Target, the formate hydrogenlyase maturation protein HycH from Gammaproteobacteria: MDVAESRHLKGSVYFYRLTRKFIDEKDNIPQDAKQVMYYSLAIGHHLGIVDCLSAAMVCTGPEYLEWISALDTESEAYRKMKGFLMFGEITIYPEHINMLALAFDAIDANAQSVKSRELTVGFIEVLTAIYNEPTMYLMIRGG

Starting design, a 71-residue helical minibinder: SLSEKEKEKLMKEFNKEAKKIRKEAKKVLEKIEEENPGDIKKAIELMEEAIFIYHKKAEKLREKYYDLLTQ

Backbone model:
């Protein structure tokens, strides 16, 4: 597929932090648990999840494409990130973190636009959060 | 290399399978909600696991069709 023709360029790209085990016994209902509950209900009632979740990062489709185009197009990282443009959604798990962090760290920051550098910084922060809390994972989807 | 028509057919198949996975996940989430009325903490824990399973299945499907589309 020619990524420049992807229908997923037409909207926004949302990065949602999710967790497999969120609530411990001493907490009531933390804010992120309410987001998971609303996400679950939105799936169950055919509604888009964008209205129910707080995104860690947001960009436009063209910003996403410009950003990931700085990766080596033959790399595993590019393949993973290109999956959003192919399918409108991808998920990132702890096993993807080292590969992605190394790939984005290798990009020459001086060759990137201001927005692409912001996305790289924000994405590395999300990857770090998952590394430190492996029950987390990330969903990237179009709005 | 695949033709554009063949790629369109594969994406149609992908979307059909993805819809089935989403529909199955919806049923599980509805059952959790029905079976746990008022025990919000337990319901959230069960829903988090169901959502995780859904996302694993969806990503596995995407990897399968990524391979088929790029062969």
């Amino acid at each position: 597929m020619d990524v420049a023709e992807s229908r997923h360029l037409k909207g926004s790209v949302y990065f949602y932090r999710l967790t497999r085990k969120f609530i411990d016994e001493k907490d009531n209902i933390p804010q992120d648990a309410k987001q998971v509950m609303y996400y679950s209900l939105a799936i169950g009632h055919h509604l888009g999840i964008v209205d129910c979740l707080s995104a860690a990062m947001v960009c436009t489709g063209p910003e996403y494409l410009e950003w990931i185009s700085a990766l080596d197009t033959e790399s595993e990282a590019y393949r993973k990130m290109k999956g959003f443009l192919m399918f409108g959604e991808i998920t990132i798990y702890p096993e993807h973190i080292n590969m992605l962090a190394l790939a984005f760290d290798a990009i020459d920051a001086n060759a990137q636009s201001v927005k692409s550098r912001e996305l790289t910084v924000g994405f590395i922060e999300v990857l770090t959060a998952i590394y430190n809390e492996p029950t987390m994972y990330l969903m990237i989807r179009g709005g | 290399s695949l033709s554009e028509k063949e790629k369109e057919k594969l994406m149609k198949e992908f979307n059909k399978e993805a819809k089935k996975i989403r529909k199955e996940a919806k049923k599980v989430l509805e059952k959790i909600e029905e079976e746990n009325p008022g025990d919000i903490k337990k319901a959230i824990e069960l829903m988090e696991e169901a959502i995780f399973i859904y996302h694993k299945k969806a990503e596995k499907l995407r990897e399968k069709y990524y391979d088929l589309l790029t062969q």

The site spans helices, strands and loops of HycH. The binder's second helix makes most of the contacts, running from target I23 and M37, past R20 and Y93, to R79 and F87. Its first helix touches target I43 and F87. All structures and binding changes here are computed, and none is confirmed by measurement. Each edit names a binder position.

Step 1 makes L29M and E63K, and computed binding goes down sharply. Binder L29 rests against target S40 and I43, which methionine only grazes. Binder E63 forms a salt bridge with target R79, whereas lysine finds no steady partner. Either loss could contribute.

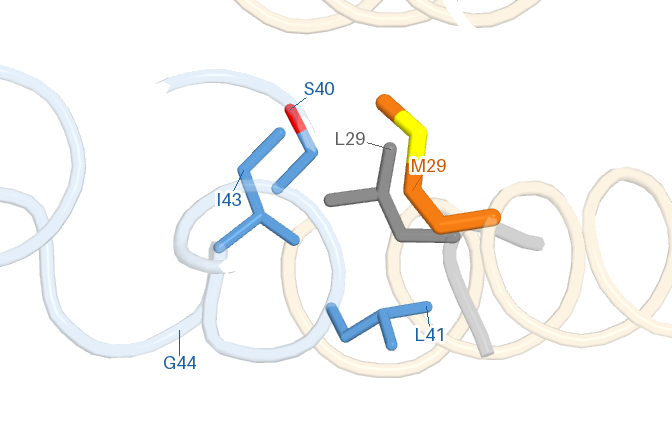
L29M near target S40 and I43, with the old side chain gray, the new one orange and target residues blue. Each close-up shows one of several predicted models, with close polar atoms joined by dashes; the description keeps to bonds found in a majority of the models.

Step 2, M11L with Y66D, is predicted to impair binding. Leucine keeps the contact with target F87 and adds target M1. Aspartate gains a salt bridge to target R79 but gives up the tyrosine's packing on G83 and M86, and the pose shifts. A charge pair seems a poor exchange for a broad ring on this largely nonpolar patch.

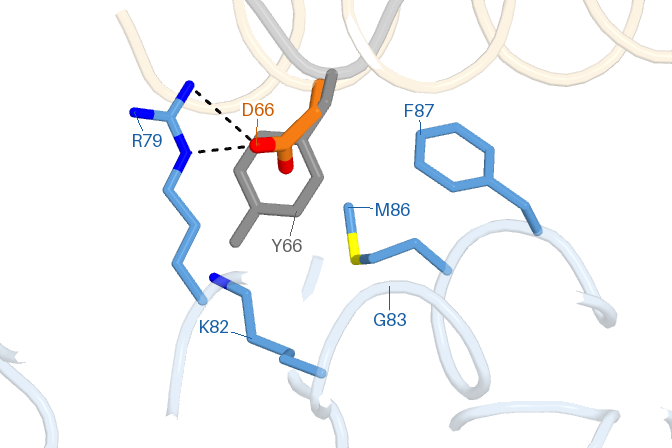
Y66D beside target R79, G83, M86 and F87.

In step 3, I51F and R62L are predicted to be strongly deleterious. The variant cannot be placed on the target with confidence, so its contacts are unknown. Binder I51 originally sits against target Y39 and S40. Binder R62 makes a salt bridge and a backbone hydrogen bond to target E89, neither of which a leucine side chain can supply.

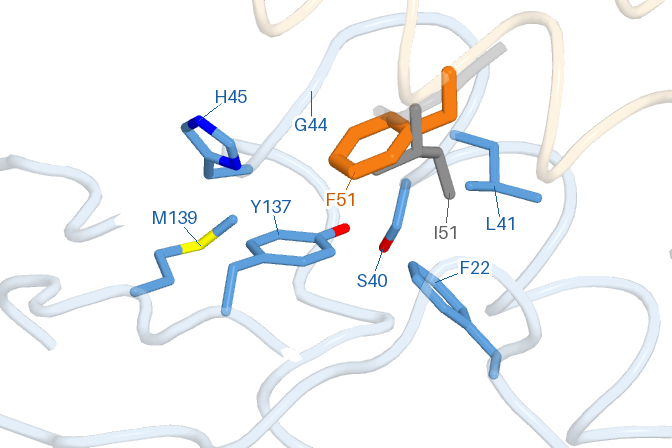
I51F among target F22, S40, Y137 and M139.

With I44W and D67Y in step 4, computed binding is about unchanged. Tryptophan trades target I23, A33 and M37 for F22 and P30 as the pose shifts. Tyrosine loses the aspartate's salt bridge to target R79. Both positions may be tolerant, or the effects may cancel.

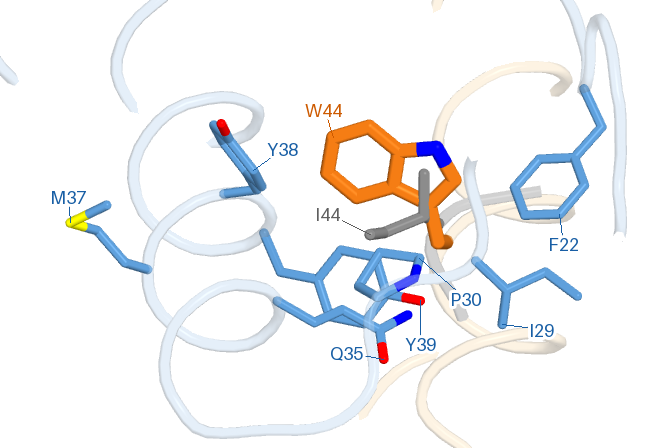
I44W near target F22, P30 and M37.

Step 5 combines R62N and E63K, and the modelled interface deteriorates markedly. Asparagine keeps the hydrogen bond to the backbone of target E89 but loses the salt bridge. Lysine brings a positive charge close to target R79, where repulsion is likely. Binder H55 and E59 also lose contacts with target T91.

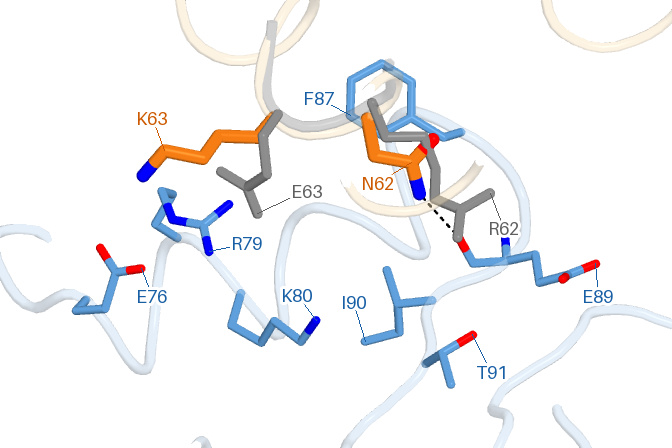
R62N and E63K facing target R79, K80, F87 and E89.

Step 6, I51M with E59N, is predicted to impair binding severely. Methionine moves from target Y39 and S40 to I43. Binder E59 forms a salt bridge with target K80 and hydrogen bonds with T91. Asparagine retains a hydrogen bond to target K80 and packing on Y93, but loses T91. The missing charge and shorter reach plausibly contribute.

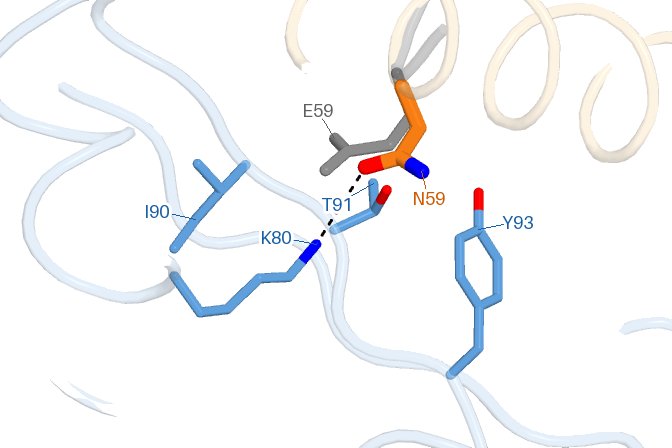
E59N beside target K80, T91 and Y93.

After K41Y and Y65D in step 7, computed binding falls steeply, and no reliable binding arrangement emerges. In the running best, binder K41 touches target I23 and binder Y65 lies on target F87. Aspartate would be a poor partner for that ring, though the two edits cannot be separated.

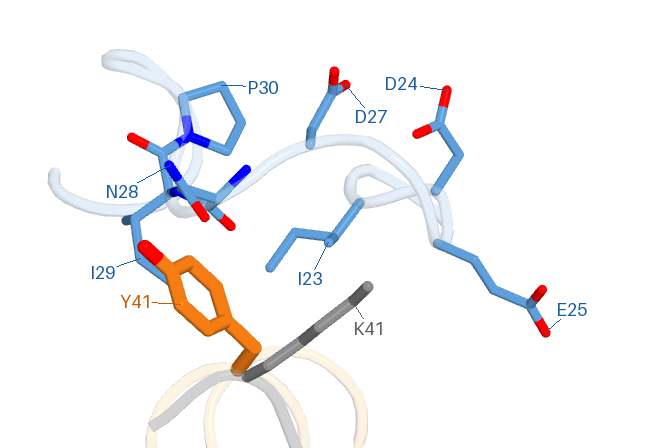
K41Y overlaid on the earlier design's pose, near target I23, D24 and I29.

Step 8 pairs I44L with R62N and is predicted to be deleterious. Leucine holds target A33 and M37 but loses I23. Asparagine again lacks the salt bridge to target E89, and neighboring contacts with T91 again disappear. The repetition suggests that arginine helps organize this region. The milder drop than in step 5 hints that E63K has a cost of its own.

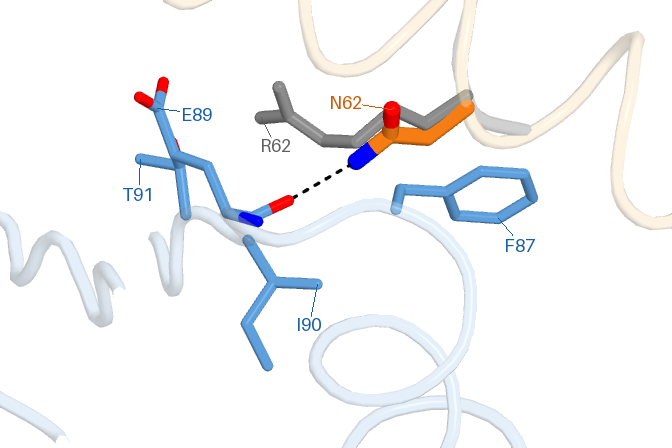
R62N near target F87, E89, I90 and T91.

Step 9, F52Y with K56R, is predicted to improve binding. Tyrosine packs on target R20, Y93 and Y137 just as phenylalanine does. Arginine keeps the lysine's contacts with target Y93 and its salt bridge to E95. The unchanged contacts do not explain the gain. Both edits are carried forward in the new running best.

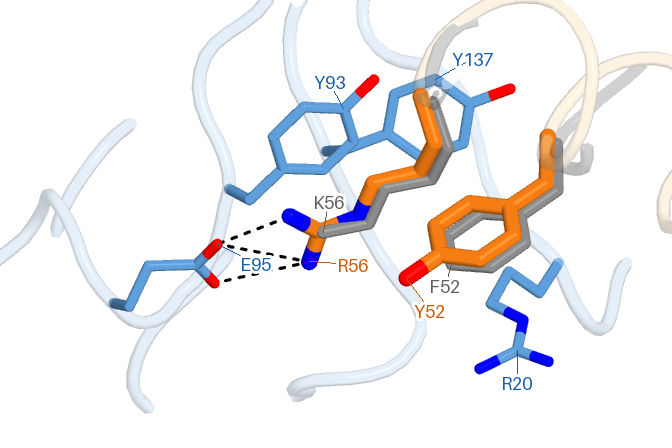
F52Y and K56R beside target R20, Y93, E95 and Y137.

In step 10, M11L and K26L are predicted to be neutral. Binder L11 stays on target F87 and adds A4, while binder L26 keeps target G44 but loses H45. This tolerance of M11L points toward Y66D as the costly edit in step 2.

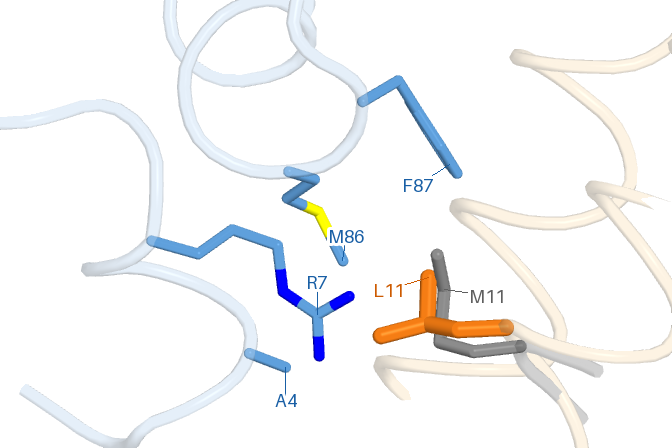
M11L near target A4 and F87.

Step 11 makes E4N and E30D, and computed binding holds level. Binder position 4 has no steady contact before or after. Binder E30 only brushes target G44, and the shorter aspartate loses that touch. Both appear peripheral.

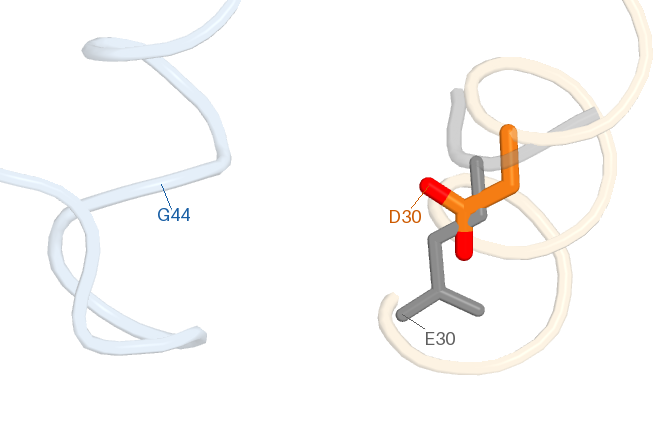
E30D near target G44.

With F14M and Y54R in step 12, the modelled interface deteriorates greatly. Methionine stays on target F87. Binder Y54 only grazes target E89, and arginine only grazes target I43, so direct contacts explain little. The damage may be indirect, since neighboring binder H55 loses target L18 and its hydrogen bond to Y39.

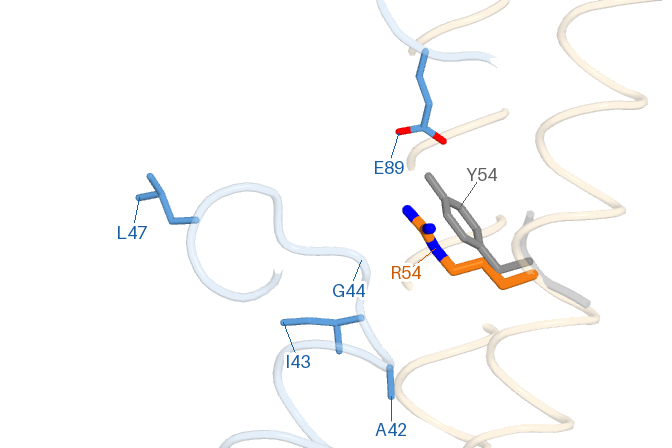
Y54R near target I43, L47 and E89.

Step 13, F14Y with K41R, leaves computed binding much the same. Tyrosine keeps target F87. Arginine leaves target I23 to pack on I29 and hydrogen bond to the backbone of D24 and D27. Contacts with target Y39 and S40 are lost elsewhere, perhaps offsetting these additions.

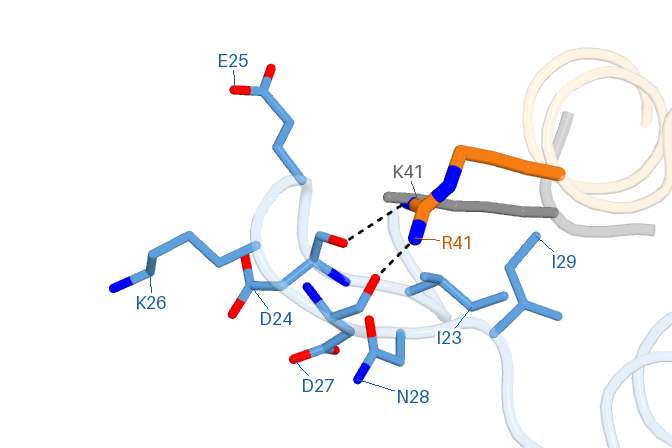
K41R beside target I23, D24, D27 and I29.

Step 14 makes E45N and E48A, and computed binding goes up. Binder E45 scarcely reaches target I23, whereas asparagine hydrogen bonds to the backbone of target F22. Alanine gives up the glutamate's bond to that backbone and its contact with target V36, but still packs on R20 and F22. Binder Y52 gains a hydrogen bond to target R20. Smaller, uncharged side chains may fit this loop better. Both edits join the running best.

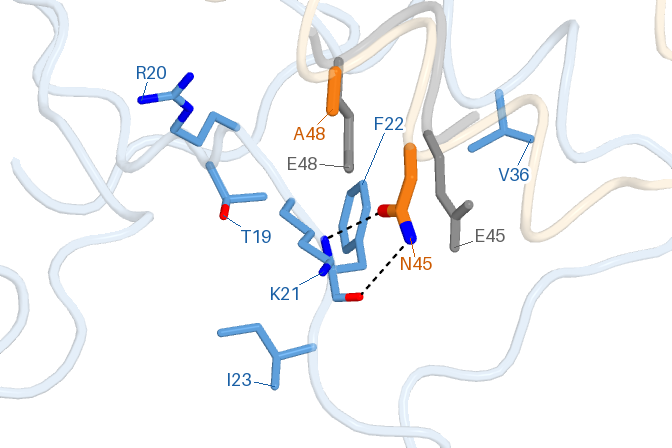
E48A and E45N beside target R20, F22, I23 and V36.

In step 15, R56L and E59P are predicted to be highly deleterious, and the binder's placement becomes uncertain. The edits remove the charges that pair with target E95 and K80, along with the glutamate's hydrogen bonds to target T91. Proline is also likely to distort the binding helix.

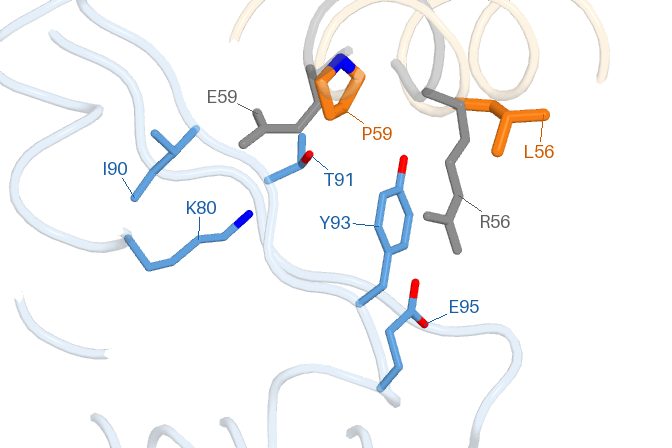
E59P and R56L near target K80, T91, Y93 and E95.

Step 16, A25F with N45D, is predicted to be neutral. Phenylalanine reaches target I43, where alanine has no steady contact. Aspartate loses the hydrogen bond to target F22 and only skims R20 and F22. Either that bond is dispensable or the new packing compensates.

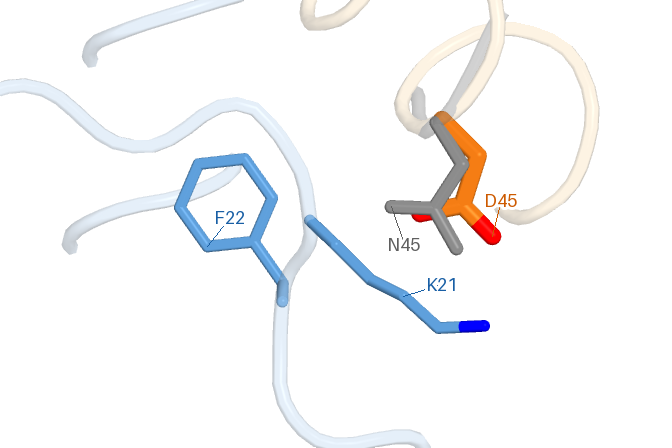
N45D near target K21 and F22.

After R56L and Y65R in step 17, computed binding goes down heavily. Leucine keeps the contacts with target Y93 but cannot pair with E95. Arginine still touches target F87, while binder L69 loses it. Both steps containing R56L fare badly, consistent with a need for the salt bridge, though neither tests it alone.

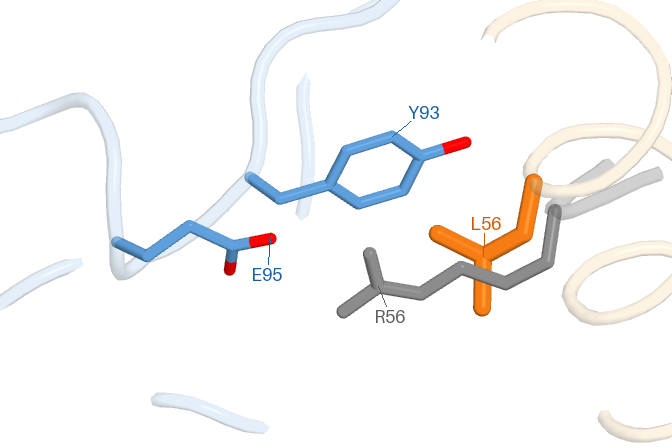
R56L beside target Y93 and E95.

Step 18 combines F14M and A43W, and the modelled interface neither improves nor deteriorates appreciably. Methionine again holds target F87, and binder position 43 has no steady contact with either side chain. This makes Y54R the likelier cause of the drop in step 12.

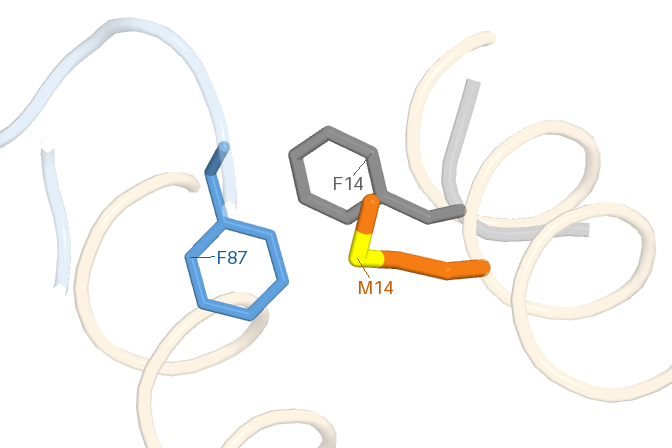
F14M against target F87.

With P37K and I40E in step 19, computed binding hardly moves. Binder position 37, in the loop between the helices, has no steady contact either way. Glutamate exchanges the isoleucine's packing on target I29 for a salt bridge with target K34, so this edge seems to accept either chemistry.

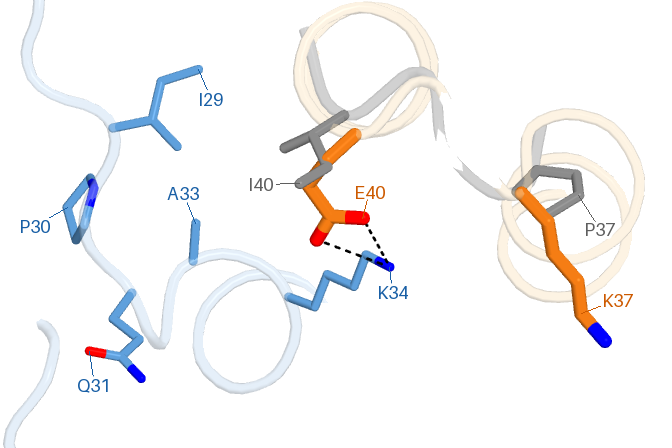
I40E and P37K near target I29 and K34.

The overall best is the design from step 14, carrying E45N, E48A, F52Y and K56R. Its modelled interface is confident, and it is predicted to bind far better than the start.

Final design: SLSEKEKEKLMKEFNKEAKKIRKEAKKVLEKIEEENPGDIKKAINLMAEAIYIYHRKAEKLREKYYDLLTQ

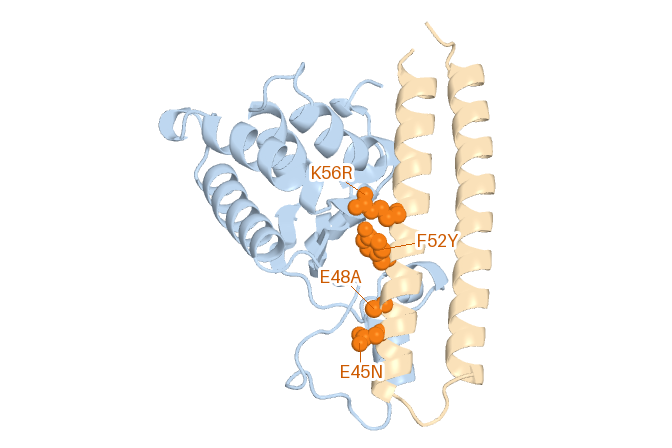
The final complex, with the target pale blue, the binder pale orange and side chains that differ from the start as orange spheres.

The predictions favor a helix whose charges complement the target: arginine at binder 56 for target E95, glutamate at 59 for target K80 and T91, and arginine at 62 for target E89. Binder H55 lies alongside, against target T91 and Y137, though it is never edited. Target M86 and F87 appear to want aromatic or nonpolar cover, supplied mainly by binder Y65, Y66 and L69, with some latitude at binder 11 and 14. Near target R20 and F22, the favored combination is tyrosine at binder 52, alanine at 48 and asparagine at 45. Binder 40 and 44 seem more forgiving.

The predictions argue against removing the charges at binder 56, 59 or 62, placing lysine at 63 near target R79, putting proline in the binding helix, or replacing tyrosines 54, 65 and 66 with charged residues. Keeping binder L29 and I51 is also the cautious choice. Because every edit is tested with a partner, these preferences remain inferences.